User: The target is a putative tRNA amidotransferase domain protein: MSLIEKLNNDALAARKAAMRKEAGGEHAVLLATVAADAAMIAKNDRQTPGRDVTDEDVVATLKKHIGGIDTTLAELTKRGRSEEEQSRFIVERRRLEAYLPQTLSGGDLTDAIHATAAKLGVDLHVKSTKAIVADLQEQFPGQIDSSEVARYLKNV

The starting minibinder is: SEEEEEEEERRSEIKELLRWLAYRFPPLFEYMRKNPESIDPAELEKLKVLLDLIQEMMEEEEEAKQ

Computed backbone of the complex, before any changes:
Amino acid sequence: MSLIEKLNNDALAARKAAMRKEAGGEHAVLLATVAADAAMIAKNDRQTPGRDVTDEDVVATLKKHIGGIDTTLAELTKRGRSEEEQSRFIVERRRLEAYLPQTLSGGDLTDAIHATAAKLGVDLHVKSTKAIVADLQEQFPGQIDSSEVARYLKNV
Amino acid sequence: SEEEEEEEERRSEIKELLRWLAYRFPPLFEYMRKNPESIDPAELEKLKVLLDLIQEMMEEEEEAKQ
Repeated sequence: MSLIEKLNNDALAARKAAMRKEAGGEHAVLLATVAADAAMIAKNDRQTPGRDVTDEDVVATLKKHIGGIDTTLAELTKRGRSEEEQSRFIVERRRLEAYLPQTLSGGDLTDAIHATAAKLGVDLHVKSTKAIVADLQEQFPGQIDSSEVARYLKNV
Repeated sequence: SEEEEEEEERRSEIKELLRWLAYRFPPLFEYMRKNPESIDPAELEKLKVLLDLIQEMMEEEEEAKQ
């Protein structure tokens, strides 16, 4: 089952829960919006307009929404907004995170960094971070924490 | 100067947040318009928080221009 199929199924289930006033209905708008945005990426693709939605489209959309939520939370925190006001967005963030593949870490991440640097012919150095991250994100969509890569390269 | 760099960074952060909110609101409103019977009250509370945030950010920007 593709991510867009899972997302659409979950959005439908959330909509039904909202109509029945059951738990999970509070996520209906969020999931439907992310699914629609992912579909719009594929519809408006410059190379192949109207192509089918890919897992990469969904992951990109999820990350865009998580980034926006993170910025919203940072602003709410700066302004001293209540934990109750912030908690709704924290729950949204957690819900979207659950669709993302698990992030590579530890030895798996460092092995991938070394292999990618060798593949690209670049030094294991913080100056190579952009090139290494770009290639890693292509190999492991949604599984690369660029801050962890940069931290590792800073400390080698 | 550090004060000018911090101001530029904040202005850039505000622009990015407003751009993301402008991206988020049209599909949210379209969904709510098509499915009024399936809107959870918690969605309205989130919307209120976001609108208050936008208003505060715009008031701060107006004060900075003076």

Expert: All structures and effects of sequence changes here are computed predictions, not measurements.

User: Does swapping I14→K in the binder's first helix make it a better binder?

Expert: Yes, it is predicted to be far better, and becomes the best design so far. I14 has no steady target contact, and K14 sits near target R79, a like charge, which doesn't explain the gain. Elsewhere, target R15 trades a hydrogen bond with binder N35 for contacts with binder Y31 and S38, which may help.

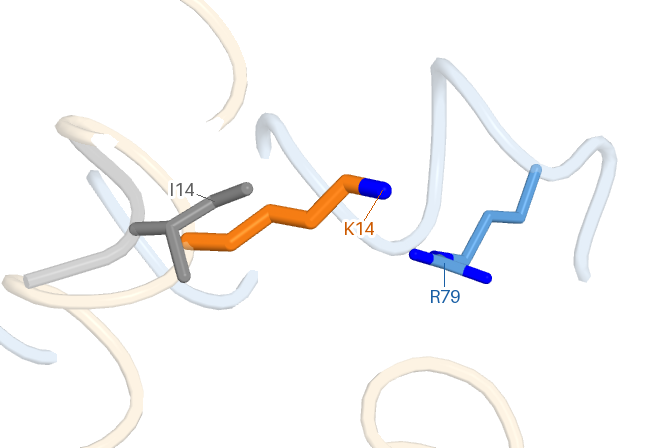
I14→K beside target R79, with the old side chain gray, the new one orange and target residues blue. These views use one predicted model apiece and draw its polar contacts as dashes; the text goes by what most predictions agree on, which may be fewer bonds.

User: What's the verdict on L53→D with E56→D, in the second helix?

Expert: Unfavourable, with far weaker predicted binding. L53 rests against target E75, L76 and R79, while E56 forms salt bridges with target R79 and R81. The candidate can't be placed reliably; short, charged aspartates may sacrifice both hydrophobic contact and reach.

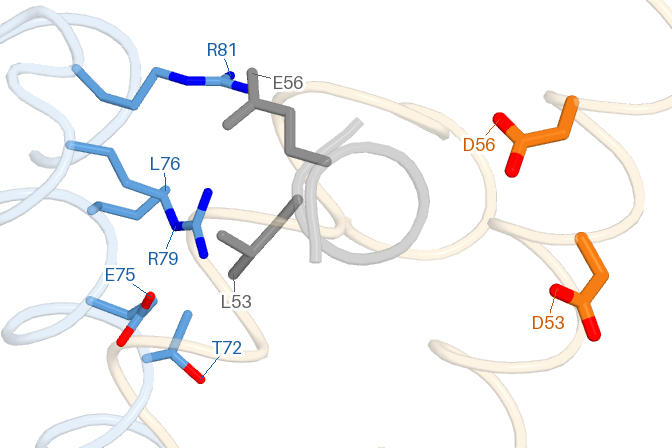
L53→D and E56→D, laid onto the earlier pose, near target E75, L76, R79 and R81.

User: What would you expect from W20→Y with V49→I, one in each helix?

Expert: Expect stronger binding; both swaps carry forward. Like the tryptophan, Y20 lies against target G68, but it also touches and hydrogen-bonds to target H65. I49 keeps valine's contacts with target L76, E85 and F89. The new bond plausibly helps, though neither swap is tried alone.

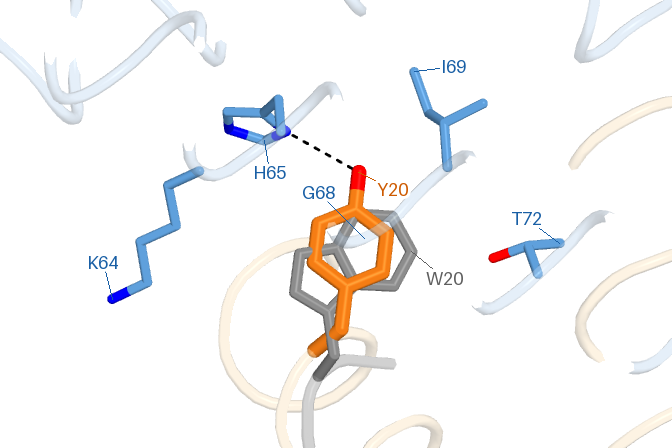
W20→Y near target H65 and G68.

User: Does E45→D, in the second helix, give better affinity than the best design so far has?

Expert: No, about equal predicted affinity, so it isn't kept. Either acid forms a salt bridge with target R88, suggesting the shorter one reaches well enough.

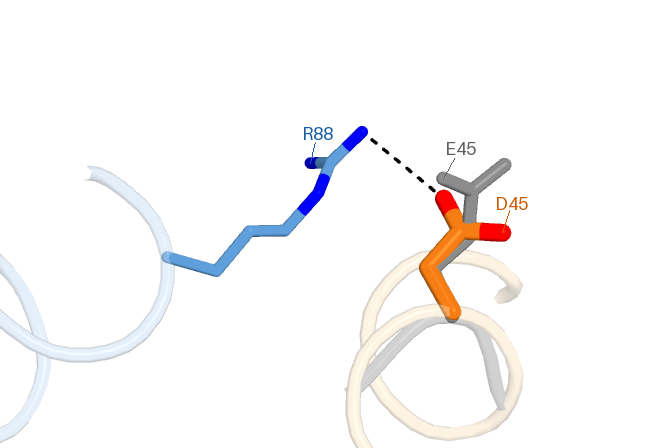
E45→D beside target R88.

User: Do K46→I and K48→R, in the same helix, make a better binder?

Expert: No, a far worse one in the predictions. K46 lies against target R88, F89 and E92, pairs with E92's charge and hydrogen-bonds to target E26's backbone. Isoleucine keeps only the packing. R48 adds a salt bridge to target E85 where K48 has no steady partner, apparently without compensating.

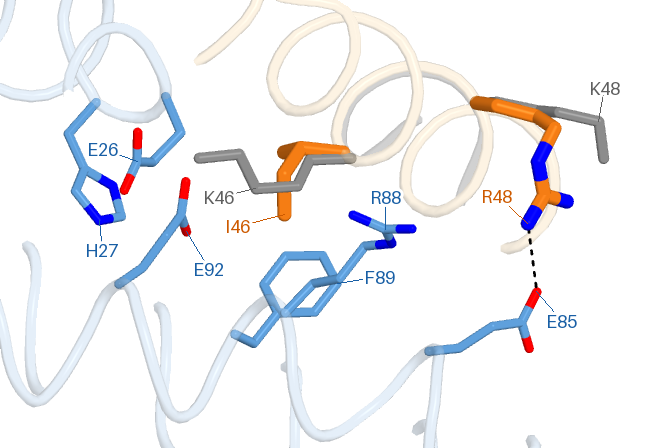
K46→I and K48→R near target E26, E85, R88, F89 and E92.

User: What's the verdict on S38→A in the loop with A42→E in the second helix?

Expert: Neutral: predicted binding is about unchanged, and neither stays. A38 still touches target R15 and M19 but lacks serine's hydrogen bond to R15's backbone. E42 turns alanine's marginal contact with target R88 into a salt bridge. These may cancel, or both matter little.

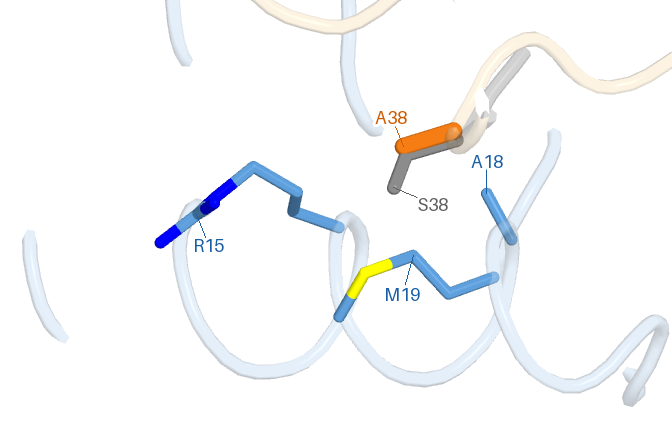
S38→A near target R15, A18 and M19.

User: What would you expect from Y31→V, in the first helix?

Expert: Expect much weaker binding. The tyrosine spreads across target R15, A28, V29 and A32, whereas valine only grazes V29. This largely nonpolar patch seems to need a broad side chain.

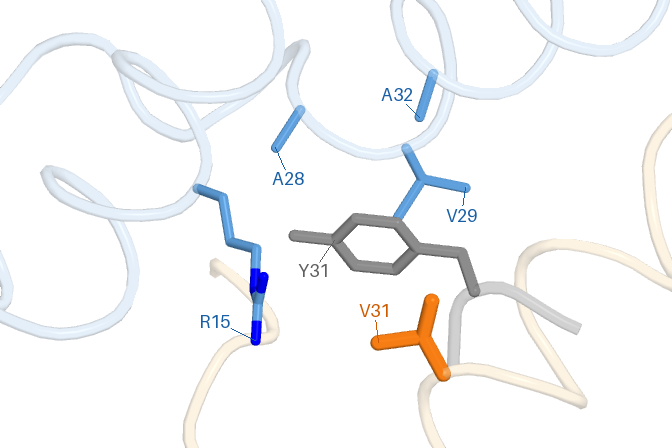
Y31→V near target R15, A28, V29 and A32.

User: Does Y23→H in the first helix, with A42→E, improve affinity?

Expert: No, predicted affinity is poorer. Histidine preserves tyrosine's hydrogen bond to target D37 but loses contact with target K64 and H65, while E42 again pairs with target R88. The smaller ring may cost something, but the swaps aren't separated here.

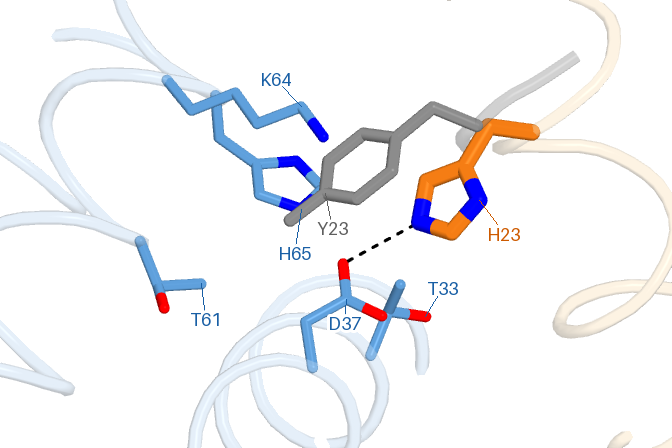
Y23→H near target D37, K64 and H65.

User: Does Y23→H make a better binder when paired with I39→A in the loop?

Expert: No, it's predicted to be about the same, and isn't kept. H23 loses the same contacts, and either residue at 39 only brushes target A18. Histidine's effect may therefore depend on the accompanying swap; the contacts don't settle why.

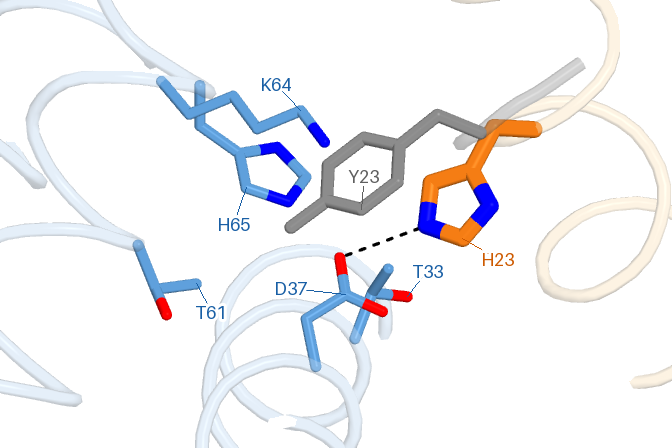
Y23→H with target T33, D37, T61, K64 and H65.

User: What's the verdict on K46→I with M57→L, both in the second helix?

Expert: Unfavourable, with far weaker modelled binding. I46 touches target R88 and F89 but loses lysine's links to target E26 and E92. Position 57 stays peripheral, skimming target R79 and now E75, so suspicion falls on K46→I.

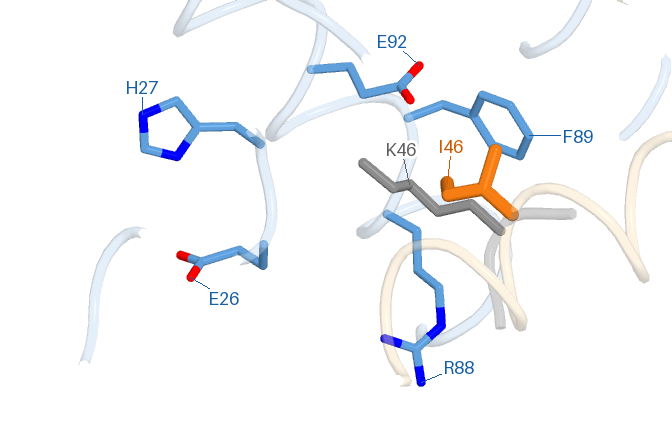
K46→I near target E26, R88, F89 and E92.

User: What would you expect from L28→I in the first helix, with A42→Y?

Expert: Expect roughly unchanged binding; neither carries forward. Isoleucine, similarly hydrophobic, keeps leucine's contact with target V29. Y42 meets target E26 and R88 more fully than alanine does, with no evident benefit.

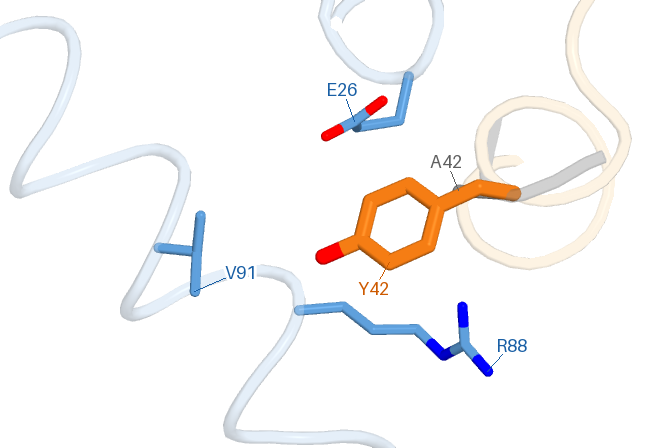
A42→Y near target E26, R88 and V91.

User: Does K46→I alone give better affinity than the best design so far has?

Expert: No, far poorer predicted affinity, so this swap suffices for the damage. Packing against target R88, F89 and E92 survives, but the E92 salt bridge and the hydrogen bond to target E26 vanish. Lysine's charged tip is probably what counts.

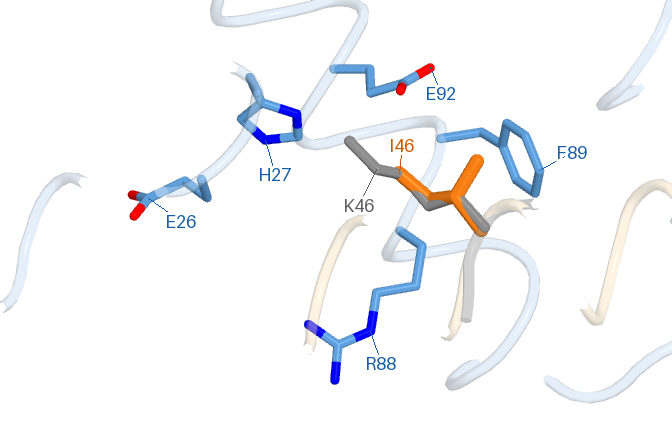
K46→I with target E26, H27, R88, F89 and E92.

User: Do E2→T in the first helix and D40→T in the loop make a better binder?

Expert: No, it's computed to be much the same, so both are dropped. Position 2 has no steady target contact either way. Position 40 shifts from target G25 and E26 to A18, and binder S38 loses hold of target R15 and M19, suggesting an adaptable loop.

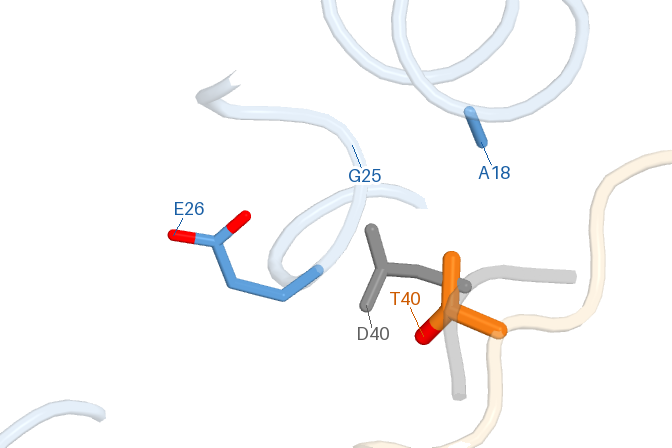
D40→T near target A18, G25 and E26.

User: What's the verdict on R24→W, in the first helix?

Expert: Unfavourable, with far weaker predicted binding. Arginine forms a salt bridge with target E92; tryptophan merely brushes target L30, H65 and I69. As at binder position 46, hydrophobic bulk seems a poor substitute for a positive charge facing E92.

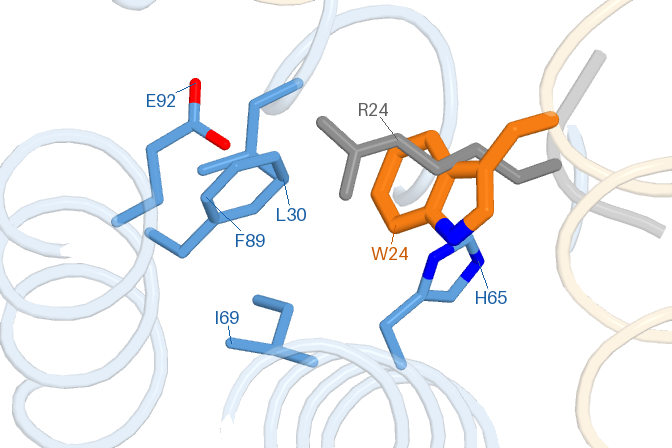
R24→W near target L30, H65, I69 and E92.

User: What would you expect from E43→D, early in the second helix?

Expert: Expect similar binding, so E43 stays. Both acids touch target E26 and V29. Glutamate hydrogen-bonds to the target backbone at A28 and V29, while the shorter aspartate finds it at H27, apparently an even trade.

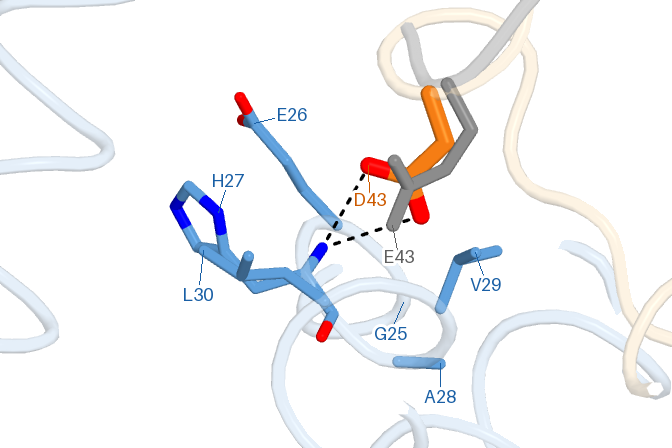
E43→D near target E26, H27, A28 and V29.

User: Does D40→T alone improve affinity over the best design so far?

Expert: No, predicted affinity is about equal, and D40 stays. Threonine again exchanges target G25 and E26 for A18, so the charge seems dispensable. Binder Y31 also loses target R15 and A28, hinting that its contacts with target V29 and A32 matter more.

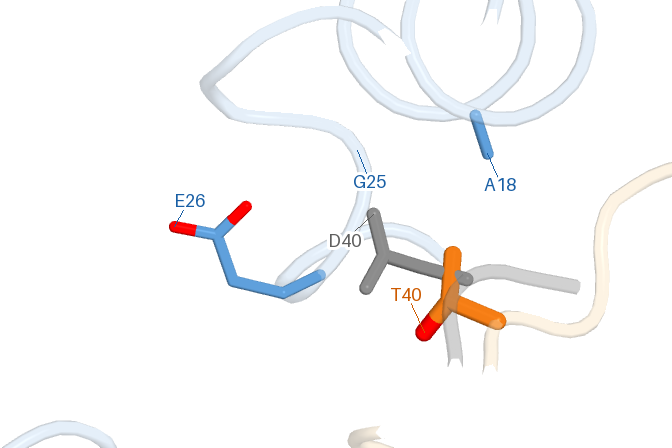
D40→T with target A18, G25 and E26.

User: Which design is best overall?

Expert: The one carrying I14→K, W20→Y and V49→I, predicted to bind far better than the start: SEEEEEEEERRSEKKELLRYLAYRFPPLFEYMRKNPESIDPAELEKLKILLDLIQEMMEEEEEAKQ

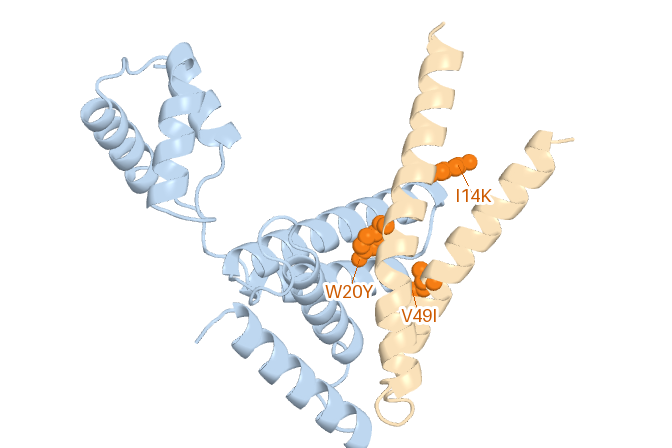
The final complex, with the target pale blue, the binder pale orange and the side chains changed by I14→K, W20→Y and V49→I as orange spheres.

User: What does this target want from a binder?

Expert: The predictions favour positive side chains at binder positions 24 and 46, facing target E92, and a broad ring at 31 over target V29 and A32. They strongly prefer lysine to isoleucine at 14, for unclear reasons. They also favour, as a pair, a hydrogen-bonding tyrosine at 20 beside target H65 and isoleucine at 49 against target L76 and F89.

They argue against hydrophobic replacements at 24 or 46, a small side chain at 31, and combining H23 with E42. Binder L53 and E56, facing target L76 and nearby arginines, look best retained, since changing both to aspartate is costly. Shorter acids at 43 or 45 and the loop swaps tried appear tolerated, without predicted gain.